Substitutions in a nanobody against a Xanthomonadales STAS/SEC14 domain-containing protein

The target was a STAS/SEC14 domain-containing protein from Xanthomonadales, or possibly one domain of it: MGEASFEVVGDVARFRLTGEQVLESAVQLIADAITRTKEAGLDKLLVDITGIRGIEPPGMSTRLWLMGEWARAGRGHVRTVLVVRREFIDPDRIGVIAGMNSGFISNVFETEPQALDWLLGIRGRDSSKPTSEP

The starting design was a nanobody of 120 residues: QVQLQESGGGLVQPGGSLRLSCAASGLTTDSLLWSWYRQAPGKERELVATTYTGLDFIQYADSVKGRFTISRDNAKNTVSLQMNSLKPEDTAVYYCNLIEFRGPREYNYWGQGTQVTVSS

Structure prediction before any mutation:
């Protein structure tokens, strides 16, 4: 049974999706969270999907499609970061790059601290620059 | 029923130019991932260029960067490949490939191929 939660902590919206999920509905729920963040007057969203089951890591074409859907939902107003399991991260970050070129400011990380660092604009703005030192 | 029609191939001298086109009919969405592939005799089919209608996304094979340009006309459901500074190693059958997204579902289509021959 899949579960979803949306909450605001400080100036960051947080959306968490867990349990059995179907790809199309998960993509739509995340798009809805982006829209909801914008409508609440916020411009930062953290999406945690580390707890989902039933979806395999998507291939290149699917990544382009879902990034297109999320870019349309935010229309450039919501900086969005995802926390995912490692197998979901494209090492070449093609979807992230294509989204950013289209005005969708996003990134993906394995851990919430990394995601929040990027989202808040200190160490996460340049995803190619590692934060190996505490 | 989706069909792809390729055109624009032929024989050209080294340094010359050709423009390939591929038009799709029977589409039900405008969410389209276009690719050009090529296959030379005795070699595996390789990706040449790709573009997606839903994002500002274009990729090229290293061997064609700076010489080939992919472009699309979304109103006509057409993709084109402008090939400049052609070399003998560009000789191949060029295939149009289209993935149409209907939601998350991918429908994959291939053209019949068009011959490009670069010979002095």
């Amino acid at each position: 049974m899949g579960e979803a939660s949306f909450e605001v902590v400080g100036d960051v919206a947080r959306f968490r999706l867990t349990g059995e999920q179907v790809l199309e509905s998960a993509v739509q729920l995340i798009a809805d969270a982006i829209t909801r963040t914008k409508e609440a007057g916020l411009d930062k969203l953290l999406v945690d999907i580390t707890g989902i089951r039933g979806i395999e890591p998507p291939g290149m074409s699917t990544r382009l499609w879902l990034m297109g859907e999320w870019a349309r939902a935010g229309r450039g107003h919501v900086r969005t970061v995802l926390v995912v399991r490692r197998e979901f991260i494209d090492p070449d970050r093609i979807g992230v790059i294509a989204g950013m070129n289209s005005g969708f400011i996003s990134n993906v990380f394995e851990t919430e601290p990394q995601a929040l660092d990027w989202l808040l604009g200190i160490r996460g703005r340049d995803s190619s620059k590692p934060t190996s030192e505490p | 029923q989706v069909q792809l029609q390729e055109s624009g191939g032929g024989l050209v001298q080294p340094g010359g130019s050709l423009r390939l086109s591929c038009a799709a009919s029977g589409l039900t969405t405008d969410s389209l991932l276009w690719s050009w592939y090529r296959q030379a005799p005795g070699k595996e089919r390789e990706l040449v260029a790709t573009t997606y209608t839903g994002l500002d996304f274009i990729q090229y094979a290293d061997s064609v960067k700076g010489r080939f340009t992919i472009s699309r006309d979304n109103a006509k459901n057409t993709v084109s490949l402008q090939m400049n500074s052609l070399k003998p190693e560009d000789t191949a059958v060029y295939y149009c490939n289209l993935i149409e997204f209907r939601g998350p579902r991918e429908y994959n289509y291939w053209g019949q191929g068009t011959q490009v021959t670069v010979s002095s």

The site lay on the target's helices, around a largely nonpolar patch formed by Leu64, Trp65, Met67, Gly68, Ile94 and Ala98. The binder covered this patch with Tyr52, Leu55 and Phe57 from its CDR2 loop. Its CDR3 loop also met target Trp65, along with the polar Glu24, Ser61 and Thr62, while Leu33 from CDR1 rested against target Ser61. Residues are numbered sequentially along each chain, not by an antibody scheme.

All structures and binding effects described here were predicted by computation, not measured in a laboratory. Each trial made one substitution in the best design so far, called the incumbent.

1. D56V was flagged as probably binding more tightly than the starting design. In CDR2, Asp56 had rested against target Asn101 and formed a backbone hydrogen bond with Ser102. Valine kept both interactions and added packing against Ser102. A backbone bond can survive a change of side chain, so the gain plausibly came from the closer fit and from no longer holding a charge partly away from water. This variant became the incumbent.

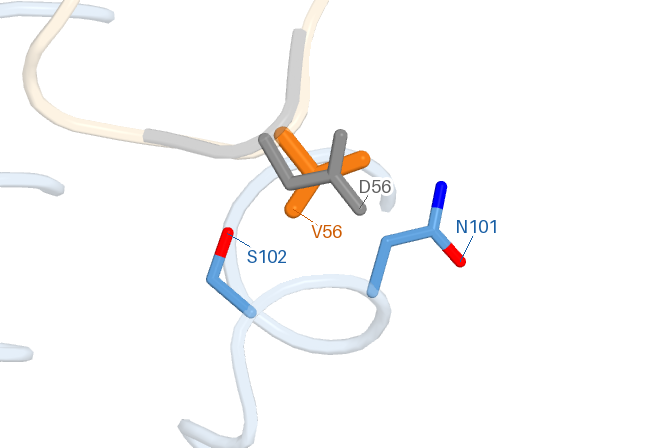
D56V beside target Asn101 and Ser102, with the old side chain in gray, the new one in orange and target residues in blue. Only one of the repeated predictions is pictured each time, with dashes for its possible hydrogen bonds; only those that persist from model to model count as bonds in the text.

2. Against the incumbent, the F101Y variant lost heavily on predicted affinity. Phe101 in CDR3 had lain against target Ser61 and Trp65, but with tyrosine the complex could not be modelled with confidence. Tyrosine adds only a hydroxyl, which suggested that the position had little room for a longer rigid group or no partner for a polar tip. Phe101 stayed.

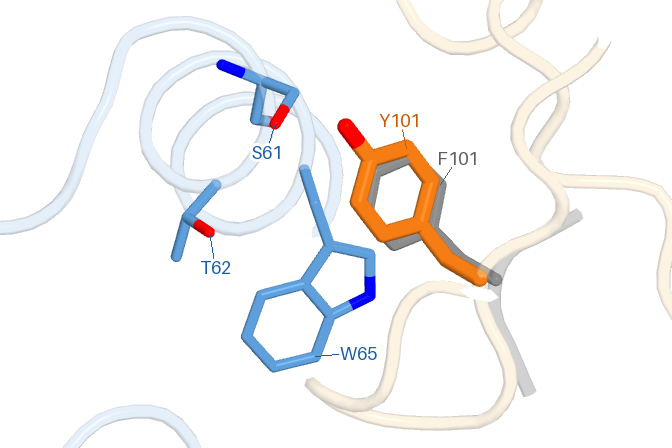
F101Y with target Ser61, Thr62 and Trp65.

3. In the F101G variant, predicted binding was weaker than in the incumbent. Glycine made a backbone hydrogen bond to target Ser61 but gave up the ring's packing against Ser61 and Trp65. Other contacts shifted too: binder Arg102 gained a salt bridge to target Glu24, for example, while binder Gly103 lost its hydrogen bond to Trp65. The new interactions apparently did not repay the loss of a nonpolar side chain, and the substitution was dropped.

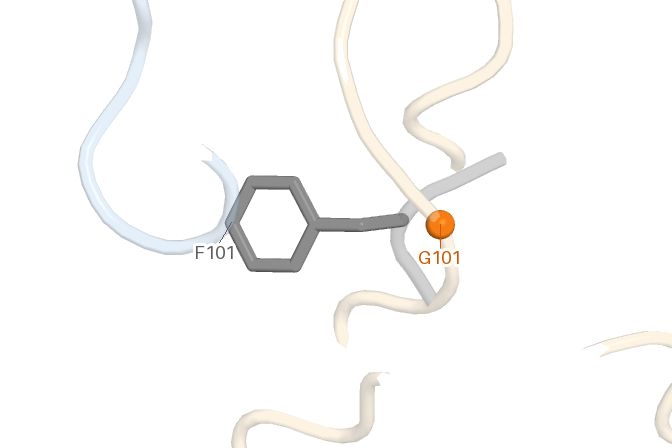
F101G, with the old binder laid onto the new pose and no target residue close enough to be drawn.

4. Once L55V was in the sequence, predicted affinity was lower. Leu55 in CDR2 had reached target Leu64, Met67, Gly68 and Ala98. Valine kept Met67 and Ala98 and picked up Ser102, but lost Leu64 and Gly68, and binder Val56 no longer packed against Ser102. Both side chains are hydrophobic, so the difference probably lay in leucine's longer reach. Leu55 was retained.

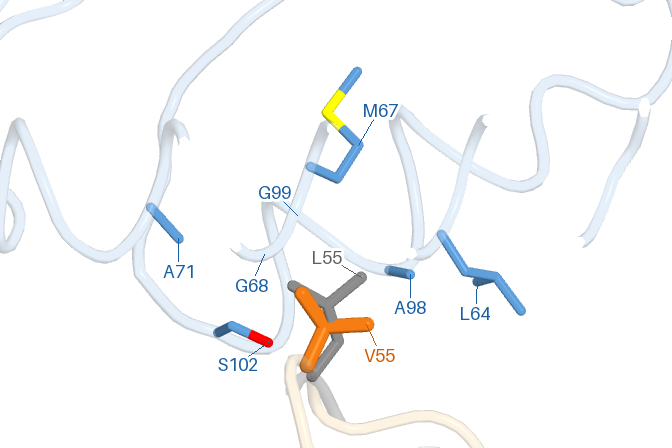
L55V among target Leu64, Met67, Gly68, Ala71, Ala98, Gly99 and Ser102.

5. Y52S was flagged as probably binding far more loosely than the incumbent. Tyr52 in CDR2 had pressed against target Leu64 and Trp65, and the serine variant gave no reliable binding arrangement. Serine retains a hydroxyl but lacks the ring, pointing to the broad aromatic surface as the likely source of tyrosine's value. The incumbent stood.

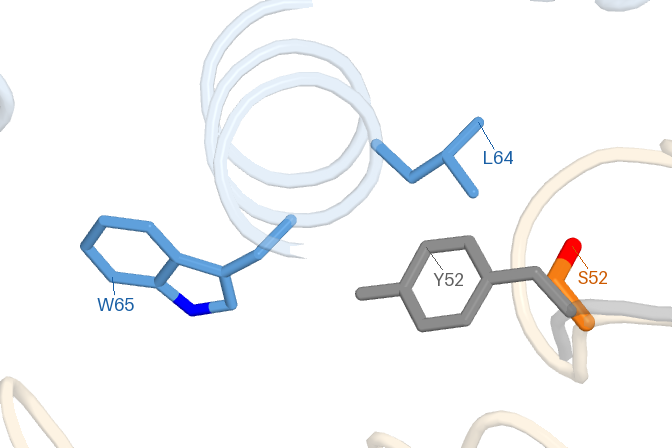
Y52S with target Leu64 and Trp65, the variant laid onto the earlier design's pose.

6. Against the incumbent, the F101M variant won by a wide margin on predicted affinity. Methionine preserved the contacts with target Ser61 and Trp65 and also reached Thr62. Elsewhere in CDR3, Pro104 gained contact with target Leu23, and Glu106 added packing against Ser61. A flexible, nonpolar chain seemed to fill this space better than a rigid ring, while supplying the bulk that glycine lacked. The new incumbent carried D56V and F101M.

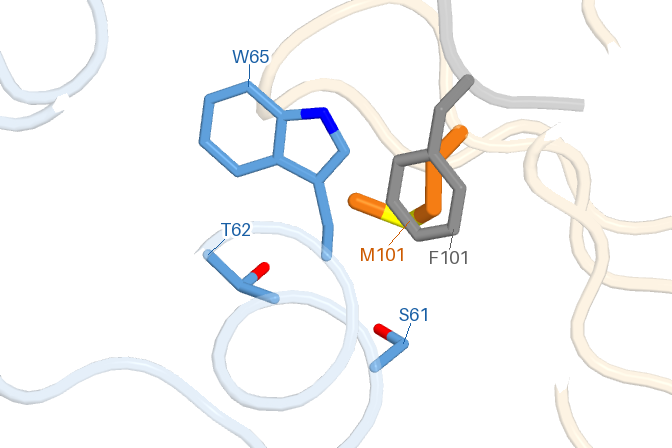
F101M with target Ser61, Thr62 and Trp65.

7. In the T28I variant, predicted binding was about as strong as in the incumbent. Neither threonine nor isoleucine at this CDR1 position made lasting contact with the target. Extra hydrophobic surface generally helps binding only when it has something to lie against. The substitution was not carried forward.

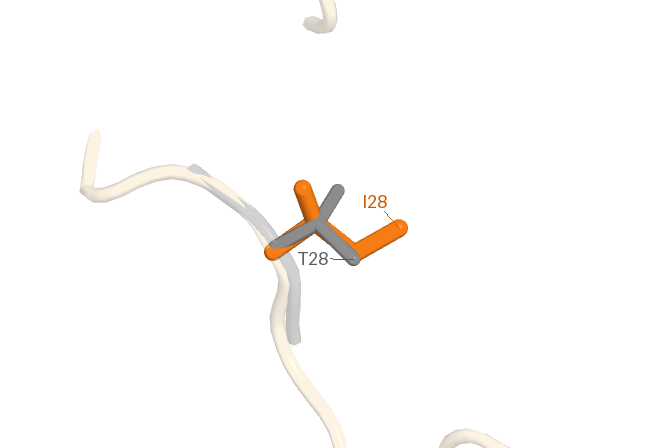
T28I, with no target residue near enough to be drawn.

8. Once Y52R was in the sequence, computed affinity was much lower. Arginine still touched target Leu64 but lost tyrosine's contact with Trp65. Taken with the serine result, this suggested that restoring size was not enough, and that a flexible, charged side chain was a poor replacement for a ring on this nonpolar surface. Tyr52 stayed.

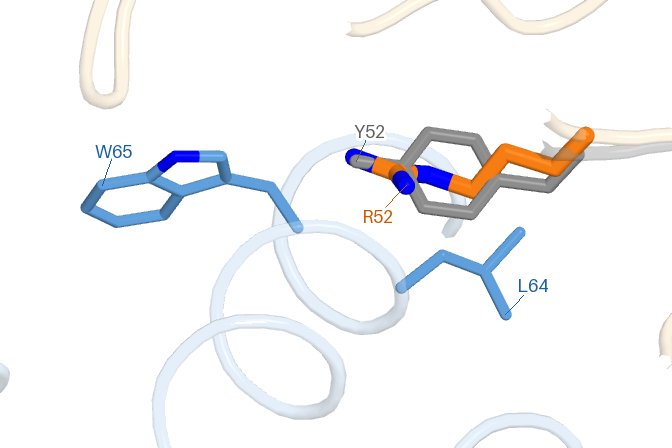
Y52R with target Leu64 and Trp65.

9. Q59Y was flagged as probably binding more loosely than the incumbent. Gln59 in CDR2 had only grazed target Met60 and Ile94, and tyrosine made no persistent contact at all. Binder Met101 also lost its contact with target Thr62. That indirect change may have contributed, although the contacts did not show how it arose. The incumbent was unchanged.

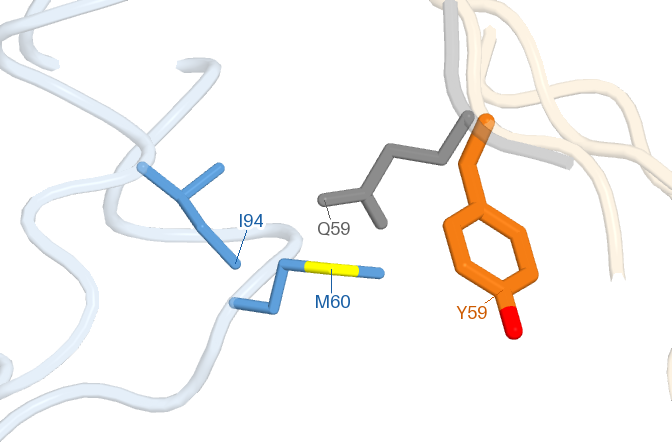
Q59Y with target Met60 and Ile94.

10. Against the incumbent, the Y52L variant lost badly on predicted affinity. Where tyrosine had covered target Leu64 and Trp65, leucine left the binder's placement uncertain. Hydrophobic character alone therefore seemed insufficient, perhaps because a branched aliphatic side chain cannot offer the flat face of a ring. The substitution was discarded.

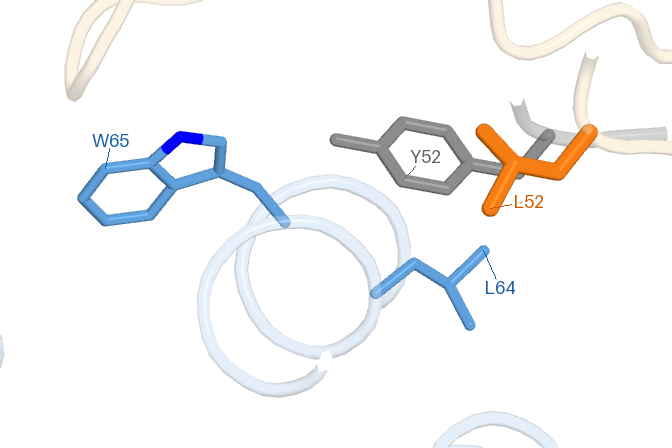
Y52L with target Leu64 and Trp65.

11. In the L33K variant, modelled binding was far weaker than in the incumbent. Leu33 in CDR1 had sat against target Ser61, and no dependable complex emerged with lysine. One likely reason was the cost of burying a positive charge near target Met60, Ser61 and Leu64, none of which could balance it. Leu33 was kept.

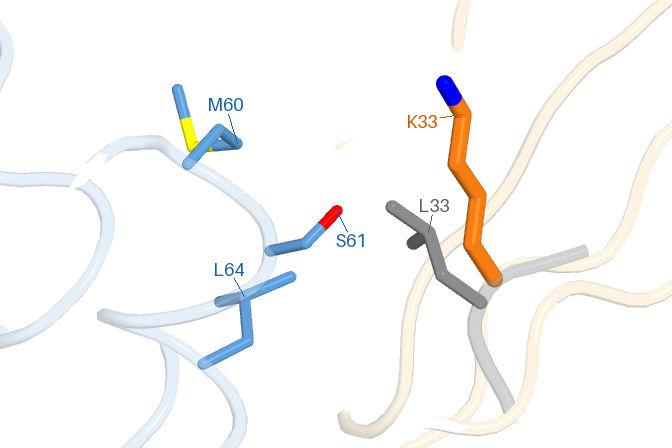
L33K with target Met60, Ser61 and Leu64.

12. Once Y52T was in the sequence, predicted affinity fell sharply. Tyrosine's contacts with target Leu64 and Trp65 gave way to a model too uncertain to interpret. Threonine, serine, leucine and arginine differ widely in size and polarity, but all lack an aromatic ring, which was the simplest explanation for their shared outcome. The incumbent again kept Tyr52.

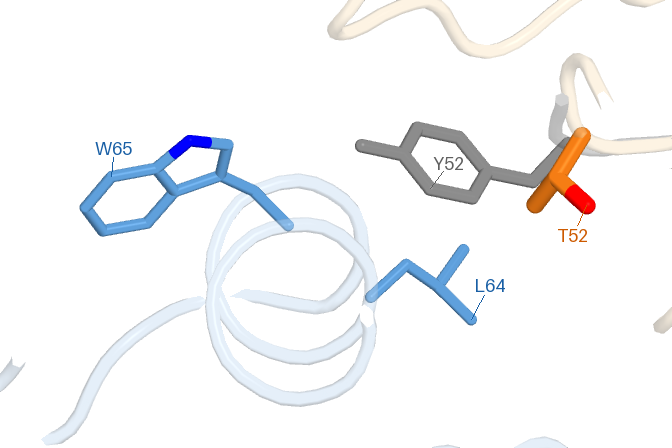
Y52T with target Leu64 and Trp65, the variant laid onto the earlier design's pose.

13. G103D was flagged as probably binding much more loosely than the incumbent. Gly103 in CDR3 had made a backbone hydrogen bond to target Trp65, whereas the aspartate variant could not be placed reliably. Glycine allows backbone shapes that other residues resist, so adding a side chain may have distorted the loop. Repulsion from target Glu24 could have added to the cost. Gly103 remained.

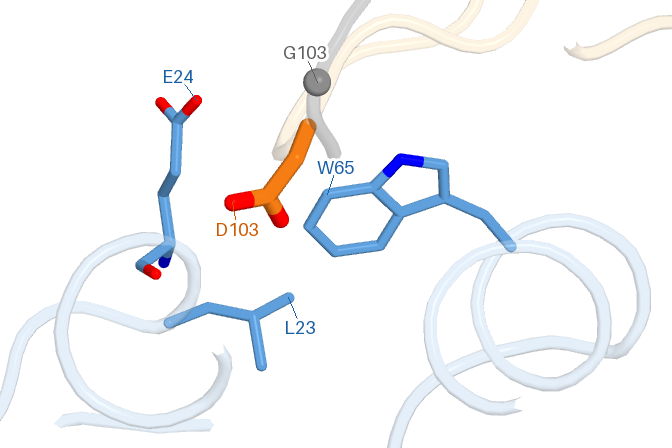
G103D with target Leu23, Glu24 and Trp65, the variant laid onto the earlier design's pose.

14. Against the incumbent, the G103R variant lost by a large margin on predicted affinity. Arginine lay against target Glu24 and Trp65 and formed a salt bridge with Glu24, but the backbone hydrogen bond to Trp65 disappeared. Binder Pro104 also lost target Leu23 and Trp65, and binder Met101 lost Thr62. Since both charges fared poorly here, the loop shape permitted by glycine probably mattered more than an added ion pair. The incumbent stood.

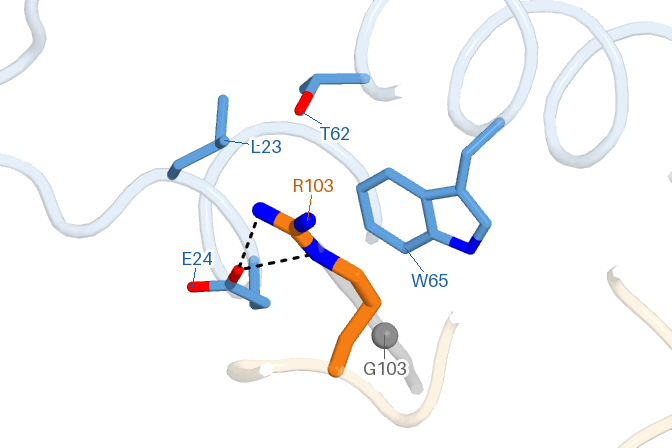
G103R with target Leu23, Glu24, Thr62 and Trp65.

15. In the G54K variant, predicted binding was stronger than in the incumbent. Gly54 in CDR2 had made no consistent contact with the target, and lysine merely brushed target Gly68. So slight a contact did not explain the improvement, and no salt bridge appeared. G54K joined D56V and F101M in the incumbent.

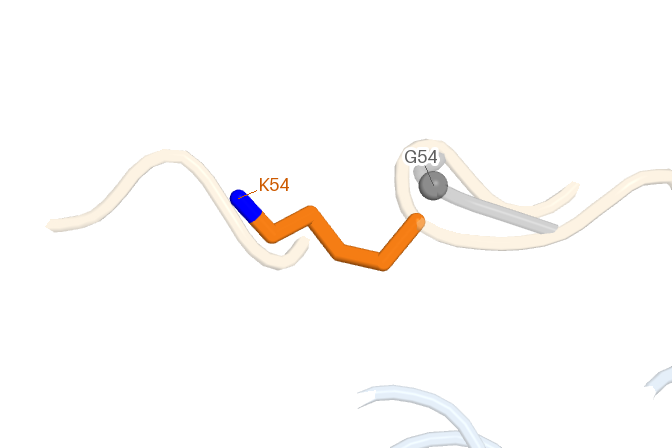
G54K, with no target residue close enough to be drawn.

16. Once P104R was in the sequence, expected affinity was far lower. Arginine at this CDR3 position touched target Leu23, Glu24 and Trp65, just as proline had, but binder Met101 lost its contact with target Thr62. The contacts alone hardly accounted for so large a drop. Proline restricts the backbone and may have held the loop in a shape suited to the site. Pro104 was retained.

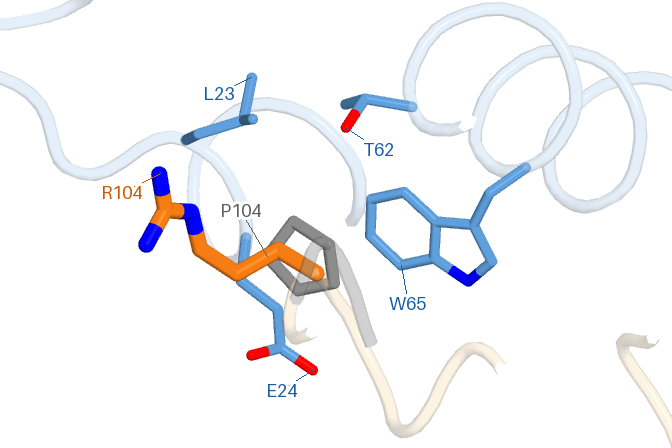
P104R with target Leu23, Glu24, Thr62 and Trp65.

The best design overall carried G54K, D56V and F101M. It was predicted to bind far better than the starting design, and its interface was modelled with confidence.

Its sequence was: QVQLQESGGGLVQPGGSLRLSCAASGLTTDSLLWSWYRQAPGKERELVATTYTKLVFIQYADSVKGRFTISRDNAKNTVSLQMNSLKPEDTAVYYCNLIEMRGPREYNYWGQGTQVTVSS

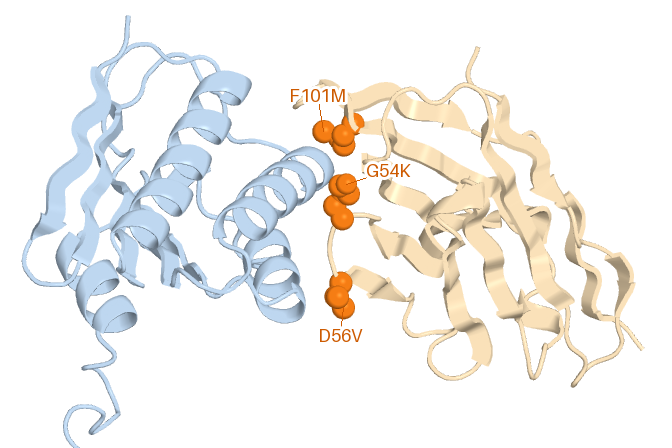
The whole final complex, with the target in pale blue, the binder in pale orange and the side chains changed by G54K, D56V and F101M as orange spheres.

For this target, the predictions favored a binder that covered the patch around Leu64 and Trp65 with closely fitting, largely nonpolar side chains. In CDR2, that meant the aromatic ring of Tyr52 and the full reach of Leu55, with valine preferred over aspartate at position 56 beside target Asn101 and Ser102. Lysine was favored over glycine at binder position 54, for reasons the contacts left open. In CDR1, nonpolar Leu33 lay against target Ser61 and Leu64 in the final model.

In CDR3, the predictions favored flexible Met101 against target Ser61, Thr62 and Trp65, together with Gly103 and Pro104, which probably shaped the loop beside Trp65. Binder Phe57 and Ile99 supplied further packing, and Glu106 hydrogen-bonded to target Ser61 and Thr62, although these positions were never varied. The changes to avoid, by these predictions, were removing the ring at binder position 52, shortening Leu55, putting tyrosine at 59, putting tyrosine or glycine at 101, and introducing charged residues at 33, 103 or 104, even where a salt bridge to target Glu24 was within reach.